Researcher: A phenylalanine sits just before the C terminus of our target, an archaeal PemK/MazF family toxin from a type II toxin-antitoxin system.

The target sequence is: MSLKQGSIVLVDFSYSNLKETKYRPALVISSSEYNEQSSDIVVLRVTSRGRDSSWELKILKNDMAEGTLDIEPSYVKVDSIYSVEKNIIRKVVARLKEEKIKEIKDQLIELFS

The starting minibinder, 94 residues long, is: SEDEELFLEFAEILVNLKDEKVRRKLIKEVLKALENPFDVIPAISLVKKGEVKTPEEVRGKLLPEPRKKVGEVLKENPEARKAFKEAREALKKQ

The predicted pose of the binder on its target:
């Protein structure tokens, strides 16, 4: 499993008993170097129920370098930053093109500066 | 080390400097100069949310290598150095 910057992963946010889990998509934004050295990685929430606003950035199938998401458009919630343990990441489903990663990077710098 | 000391001064500015314009300028110049700003942004986000309130807590939210990279930027990048000097002066006056 490659946890490269720009990967879209399924994360287990379930708190139910061991037999029932819920997976949610998230975008890995921490660097590959960071991801190799830490038990935690940094992600942004991905949702299909977003709006095209300054706090949400639309992603389309054409923005994927690899893989795909089932639902288009999906939205990256730029203001929803979380650290998650690698052990709750179940799989990598897609990876964004570098130009889309740069767009998200630039927007985050503006938001958090 | 020098880089760690500079990082701790940066962390002090993040949590204690009340002049938001000066603090924002410093954050922006540091993030622009970093190769991997995403390795640092979560700590900044926690400070903005009020969930991290001390320089030591900021340090604890970052791996050693990102802290070193911030220190290097504060020392070596012209625009980050200038913004850092202004922020240090502003904190000293408040």
């Amino acid at each position: 499993m490659s946890l490269k910057q720009g990967s879209i992963v399924l994360v287990d946010f379930s708190y139910s008993n061991l037999k029932e889990t819920k997976y949610r998509p998230a975008l890995v934004i921490s660097s590959s170097e960071y991801n190799e050295q830490s038990s935690d990685i940094v992600v942004l929430r991905v949702t299909s129920r977003g709006r095209d606003s300054s706090w949400e950035l639309k992603i389309l199938k054409n923005d994927m370098a690899e893989g795909t998401l089932d639902i288009e458009p999906s939205y990256v919630k730029v203001d929803s930053i979380y650290s998650v343990e690698k052990n709750i990441i179940r799989k990598v489903v897609a990876r964004l093109k570098e130009e889309k990663i740069k767009e998200i990077k630039d927007q985050l710098i503006e938001l958090f500066s | 080390s020098e880089d760690e000391e500079l990082f701790l001064e940066f962390a002090e500015i993040l949590v204690n400097l009340k002049d938001e314009k000066v603090r924002r300028k410093l954050i922006k110049e540091v993030l622009k100069a970093l190769e991997n700003p995403f390795d640092v942004i979560p700590a900044i986000s926690l400070v903005k949310k009020g969930e991290v309130k001390t320089p030591e807590e900021v340090r604890g939210k970052l791996l050693p290598e990102p802290r070193k990279k911030v220190g290097e930027v504060l020392k070596e990048n012209p625009e980050a150095r200038k913004a850092f000097k202004e922020a240090r002066e502003a904190l000293k006056k408040q």

How does the binder meet that ring?

Modeller: Every structure and outcome here is computed, and none is measured. The ring is target F112, and binder residues I41, S45 and K48 in helix 3 lie against it. Earlier in that helix, binder F38 and D39 meet the region around target I29, S31 and Y34, while binder helix 2 runs past target I109, E110 and S113.

Researcher: What happens with I27->V, in the binder's helix 2?

Modeller: Computed binding is about the same. Valine is one carbon smaller than isoleucine but still branched and nonpolar, and it keeps the contact with target S113. The starting sequence remains the working design, against which a mutation is judged.

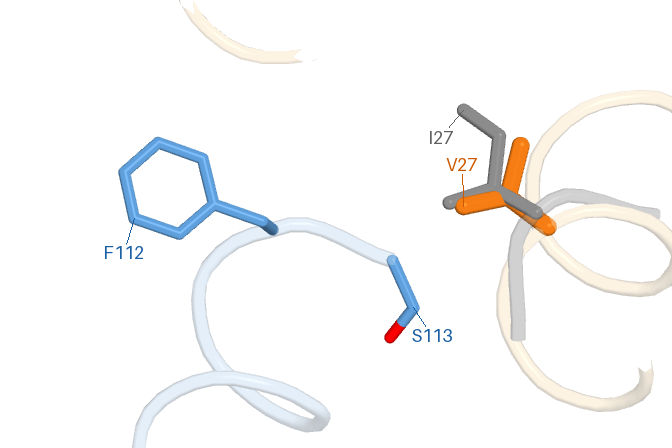
I27->V beside target F112 and S113, with the old side chain gray, the new one orange and target residues blue. The close-ups each come from a single predicted structure, whose polar contacts are dashed; the text counts only contacts that most of the models share.

Researcher: And L31->M, a turn along that helix?

Modeller: The modelled interface deteriorates, so leucine stays. It rests against target I109, whereas the methionine variant cannot be placed reliably. Both are hydrophobic, so perhaps leucine's branched shape fits better than a longer, more flexible chain.

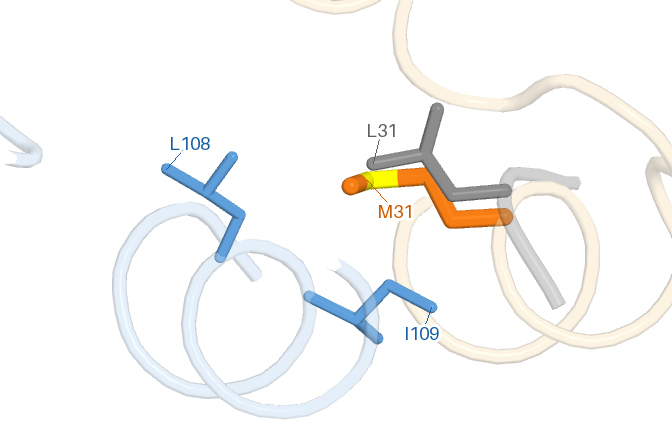
L31->M with target L108 and I109.

Researcher: What about K48->Q, in binder helix 3?

Modeller: Computed binding holds level, and the mutation is not kept. Neutral glutamine contacts target F112 as lysine does. Binder L31 and I44 join that ring while S45 leaves it, and binder I27 and P42 lose target S113 and I81, respectively. These shifts may offset one another.

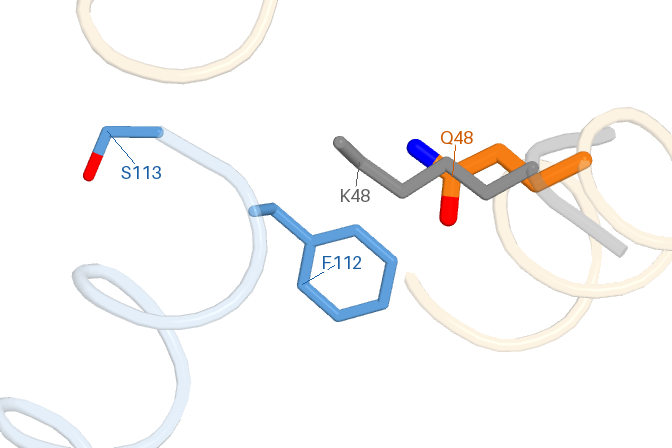
K48->Q with target F112 and S113.

Researcher: How does I27->K fare in binder helix 2?

Modeller: It is computed to be strongly unfavorable and is dropped. Isoleucine touches target S113, but with lysine there is no dependable model of the complex. A likely cause is putting a charge where nonpolar packing is needed.

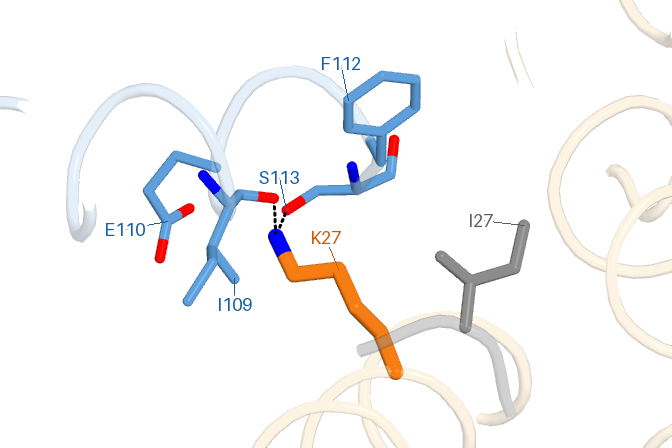
I27->K with target I109, E110, F112 and S113.

Researcher: What does K61->E do in binder helix 4?

Modeller: Computed binding goes down sharply, so lysine stays. It only grazes target Y34, and the variant's placement is uncertain, so contacts do not explain the loss. Reversing the charge might disturb the binder's own fold or its attraction to the target.

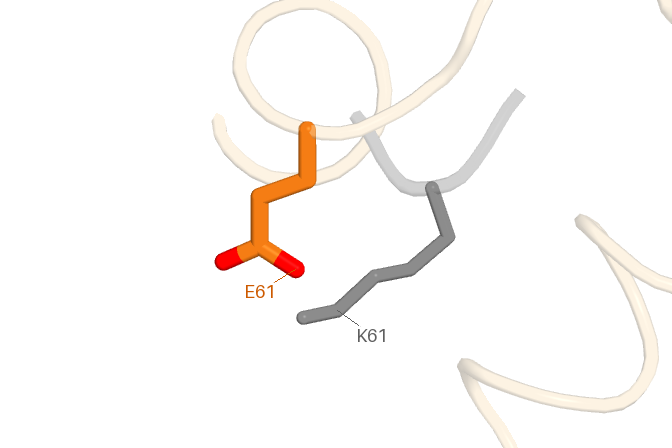
K61->E laid onto the earlier design's pose, with no target residue close enough to draw.

Researcher: And I27->S, back in binder helix 2?

Modeller: The modelled interface deteriorates greatly. Isoleucine, with its contact to target S113, is retained, as the serine variant finds no convincing position. Since valine is tolerated while lysine and serine are not, I infer that nonpolar character matters here more than exact size.

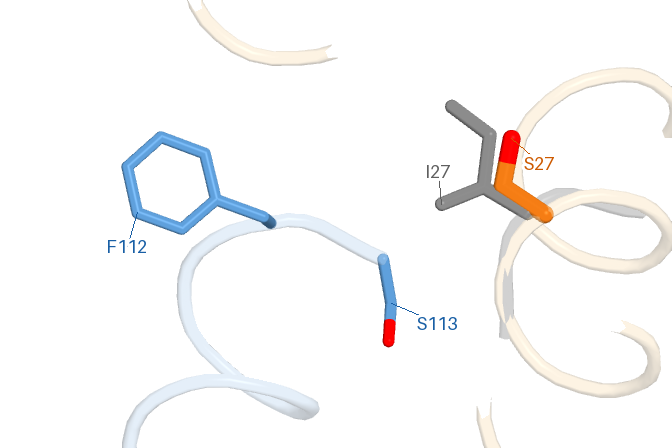
I27->S with target F112 and S113.

Researcher: What comes of E35->K, in the loop after binder helix 2?

Modeller: It is computed to be roughly neutral, and glutamate stays. Either side chain only brushes target K105. Reversing a charge near a lysine could matter, but this pairing appears too loose to contribute much.

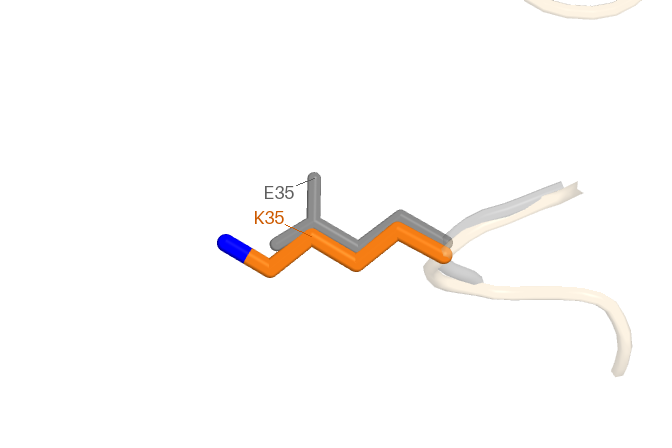
E35->K, with no target residue near enough to be shown.

Researcher: How about D39->W, in binder helix 3?

Modeller: Computed binding goes down steeply, and the mutation is discarded. Aspartate hydrogen-bonds to both the backbone and side chain of target S31 and lies against target Y34. The variant has no trustworthy bound arrangement. Tryptophan cannot accept those bonds as a carboxylate does, and it may also be too bulky.

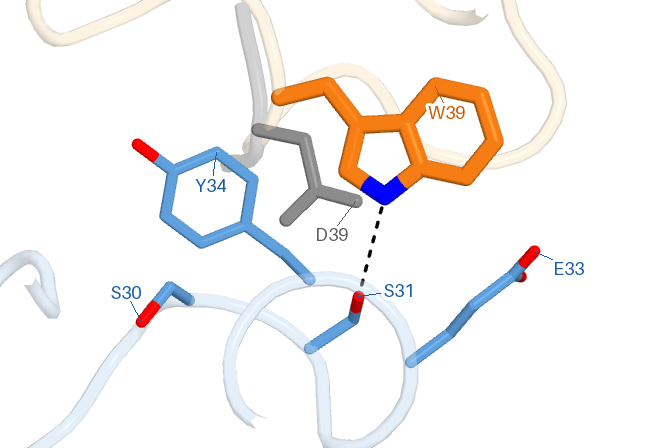
D39->W with target S30, S31, E33 and Y34.

Researcher: And L63->T, in the loop after binder helix 4?

Modeller: The modelled interface is about as good as before, so leucine stays. It lies against target Y34 and S38, while the shorter threonine only skims the tyrosine. Elsewhere, binder R24 gains a hydrogen bond to the backbone of target S113, which may compensate.

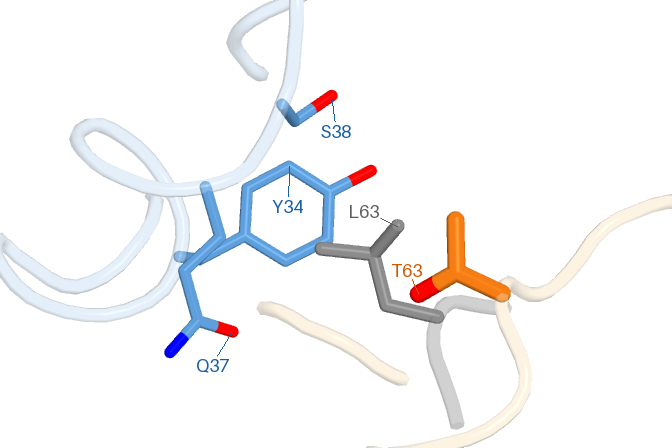
L63->T with target Y34, Q37 and S38.

Researcher: What happens with F38->G, in binder helix 3?

Modeller: Computed binding goes up greatly, and this becomes the working design. Phenylalanine presses against target Q5, I29, K105 and L108, while glycine makes only glancing contact with target I29, S30 and V42. Binder I44 gains target F112, and binder I27 and P42 lose target S113 and I81, respectively. The ring may have been crowding the surface, so that removing it lets the helix settle. A side chain can touch many neighbours and still fit poorly.

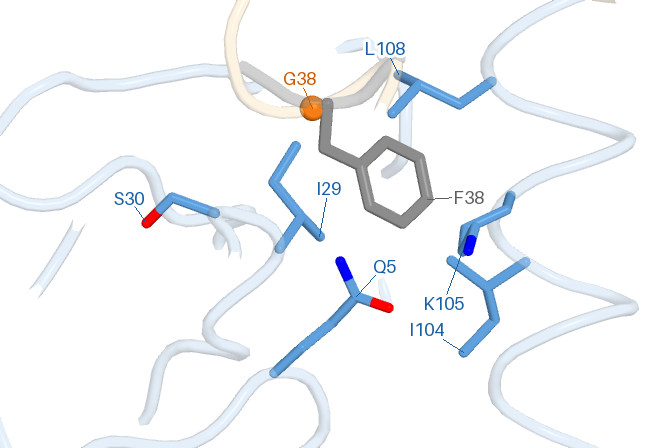
F38->G with target Q5, I29, S30, I104, K105 and L108.

Researcher: On that background, what does D39->V do at the next binder position?

Modeller: It is computed to be highly unfavorable, so aspartate remains, with its hydrogen bonds to target S31 and contact with target Y34. The valine variant cannot be positioned with confidence. Valine is much smaller than tryptophan yet also fares badly, which suggests that losing the polar group is the shared problem.

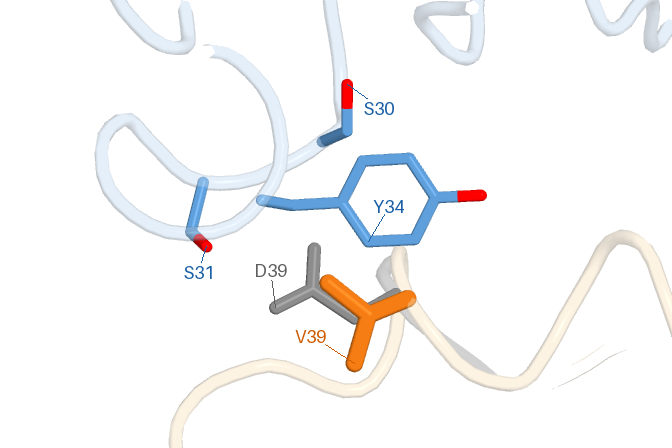
D39->V laid onto the earlier design's pose, with target S30, S31 and Y34.

Researcher: What about R24->T, in binder helix 2?

Modeller: Computed binding goes down, and arginine is retained. In the working design it touches target S113 and hydrogen-bonds to its backbone. Threonine keeps the touch but loses the bond, plausibly for lack of reach. Binder K28 switches from packing to hydrogen bonding with that serine, binder P37 gains target I109, and binder S45 loses target F112, so the missing bond may be only part of the cause.

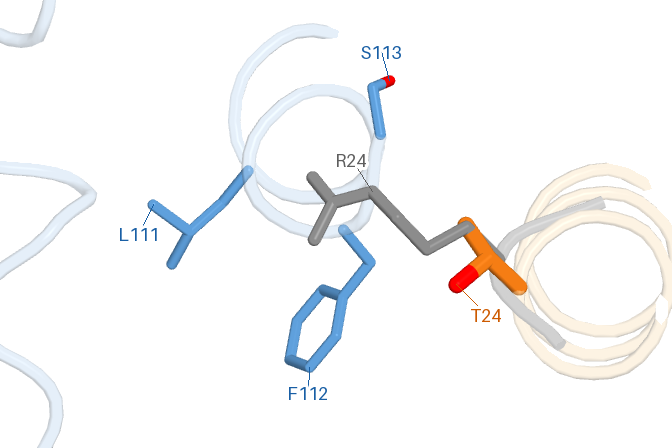
R24->T with target L111, F112 and S113.

Researcher: How does P42->W fare in binder helix 3?

Modeller: The modelled interface deteriorates severely, and the mutation is set aside. The compact proline sits against target V42, whereas the tryptophan variant yields no reliable complex. There is probably too little room for its double ring.

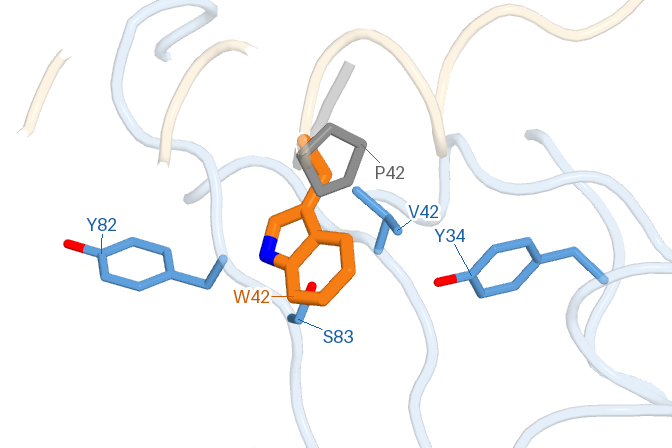
P42->W laid onto the earlier design's pose, with target Y34, V42, Y82 and S83.

Researcher: And P42->N, at the same position?

Modeller: The modelled interface improves, and asparagine joins G38 in the working design. It keeps proline's contact with target V42 and also reaches target I81. Binder P66 gains target Y34, while binder P37 and I41 lose target K105 and L108, respectively. A modest side chain seems to fill this space without crowding it. Replacing proline may also relax the helix, though the tryptophan trial shows that this alone is not enough.

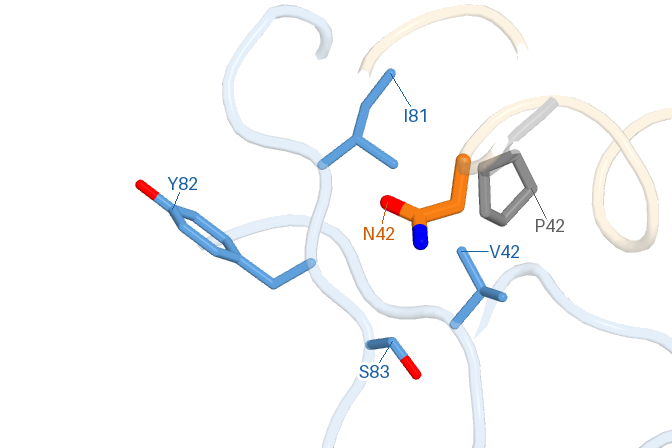
P42->N with target V42, I81, Y82 and S83.

Researcher: With binder N42 in place, what does the reversal G38->F do?

Modeller: Computed binding goes down sharply, so glycine stays. Its faint contacts give way to the ring's earlier ones with target Q5, I29, K105 and L108. Binder K28 forms a salt bridge with target E110, and binder P37 and I41 regain target K105 and L108. However, binder L31 loses target F112, and binder P66 loses target Y34. The ring is disfavored with either proline or asparagine at binder position 42, which fits the idea that its bulk changes how the binder sits.

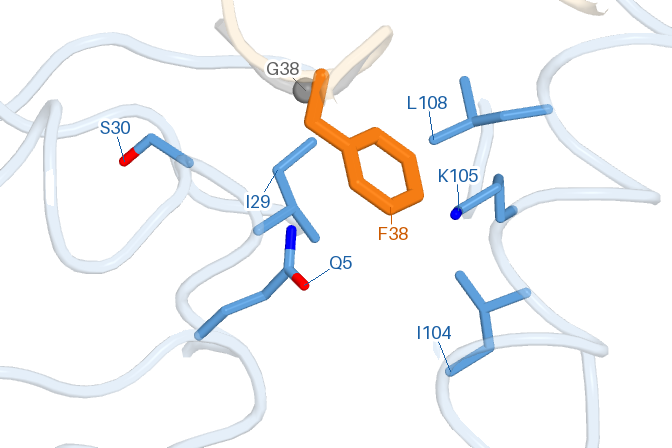
G38->F with target Q5, I29, S30, I104, K105 and L108.

Researcher: What comes of K32->I, in binder helix 2?

Modeller: Computed binding is essentially unchanged, and lysine stays. It lies along target I109, which the shorter isoleucine hardly reaches. Added hydrophobicity seems to offer little without close contact.

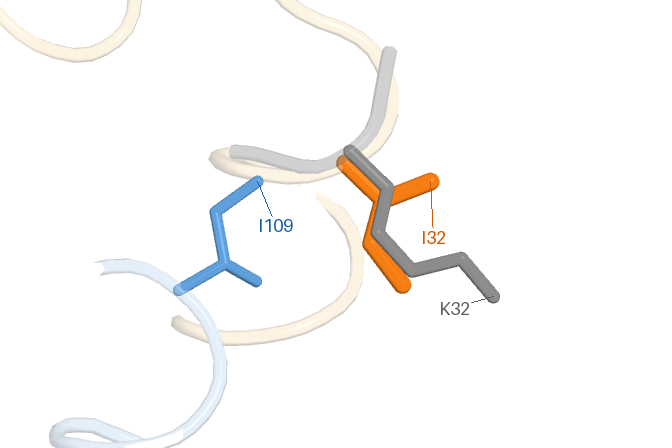
K32->I with target I109.

Researcher: And K48->E, in binder helix 3?

Modeller: It is computed to be favorable and enters the working design. Glutamate contacts target F112 just as lysine does. Elsewhere, binder K28 gains contact with target I109 and a salt bridge to target E110, and trades packing against target S113 for a hydrogen bond. Binder L31 loses target I109. The benefit may therefore be indirect. Glutamine made little difference here, hinting that negative charge matters, but that trial used an earlier background.

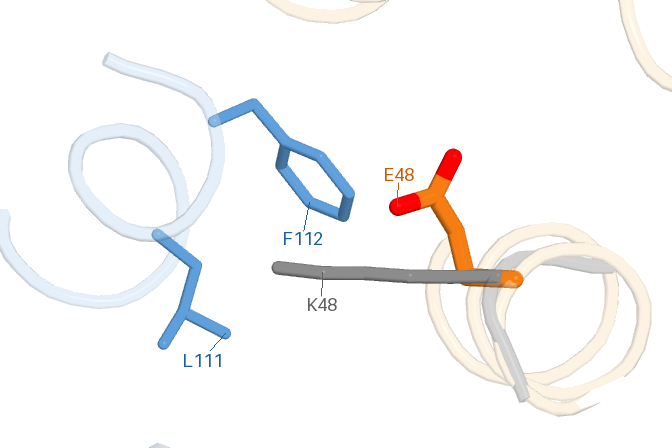
K48->E with target L111 and F112.

Researcher: Which design ranks best overall?

Modeller: The one carrying F38->G, P42->N and K48->E. Its computed binding is far better than that of the start, and its interface is predicted with confidence.

Its sequence is: SEDEELFLEFAEILVNLKDEKVRRKLIKEVLKALENPGDVINAISLVEKGEVKTPEEVRGKLLPEPRKKVGEVLKENPEARKAFKEAREALKKQ

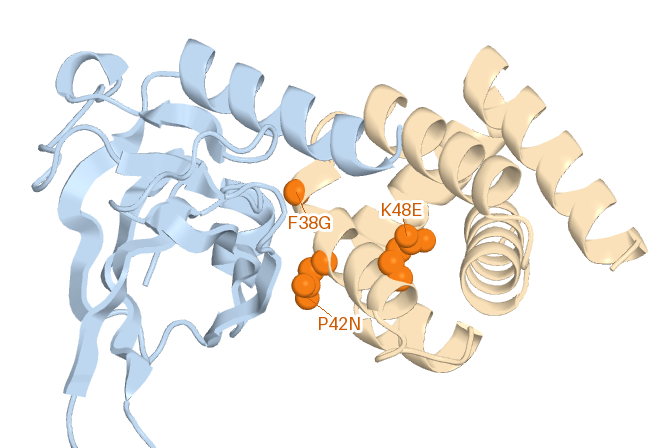
The whole final complex, with the target pale blue, the binder pale orange and the side chains that differ from the start as orange spheres.

Researcher: So what does this target want from a binder?

Modeller: The predictions favor a largely nonpolar cradle for target F112, formed here by binder I27, L31, I41 and I44 and flanked by R24 and E48. Binder position 27 suits isoleucine or valine, 31 prefers leucine to methionine, 24 prefers arginine to threonine, and 48 prefers glutamate to lysine. Beside the cradle, binder K28 pairs with target E110 and S113, although no mutation tests it directly.

They also favor binder D39 as a hydrogen-bonding anchor on target S31, with glycine before it at 38 and a modest asparagine at 42 facing target V42 and I81. Binder positions 32, 35 and 63 tolerate the substitutions tried. In the binder, the predictions argue against phenylalanine at 38, tryptophan at 42, hydrophobic replacements at 39, lysine or serine at 27, and glutamate at 61.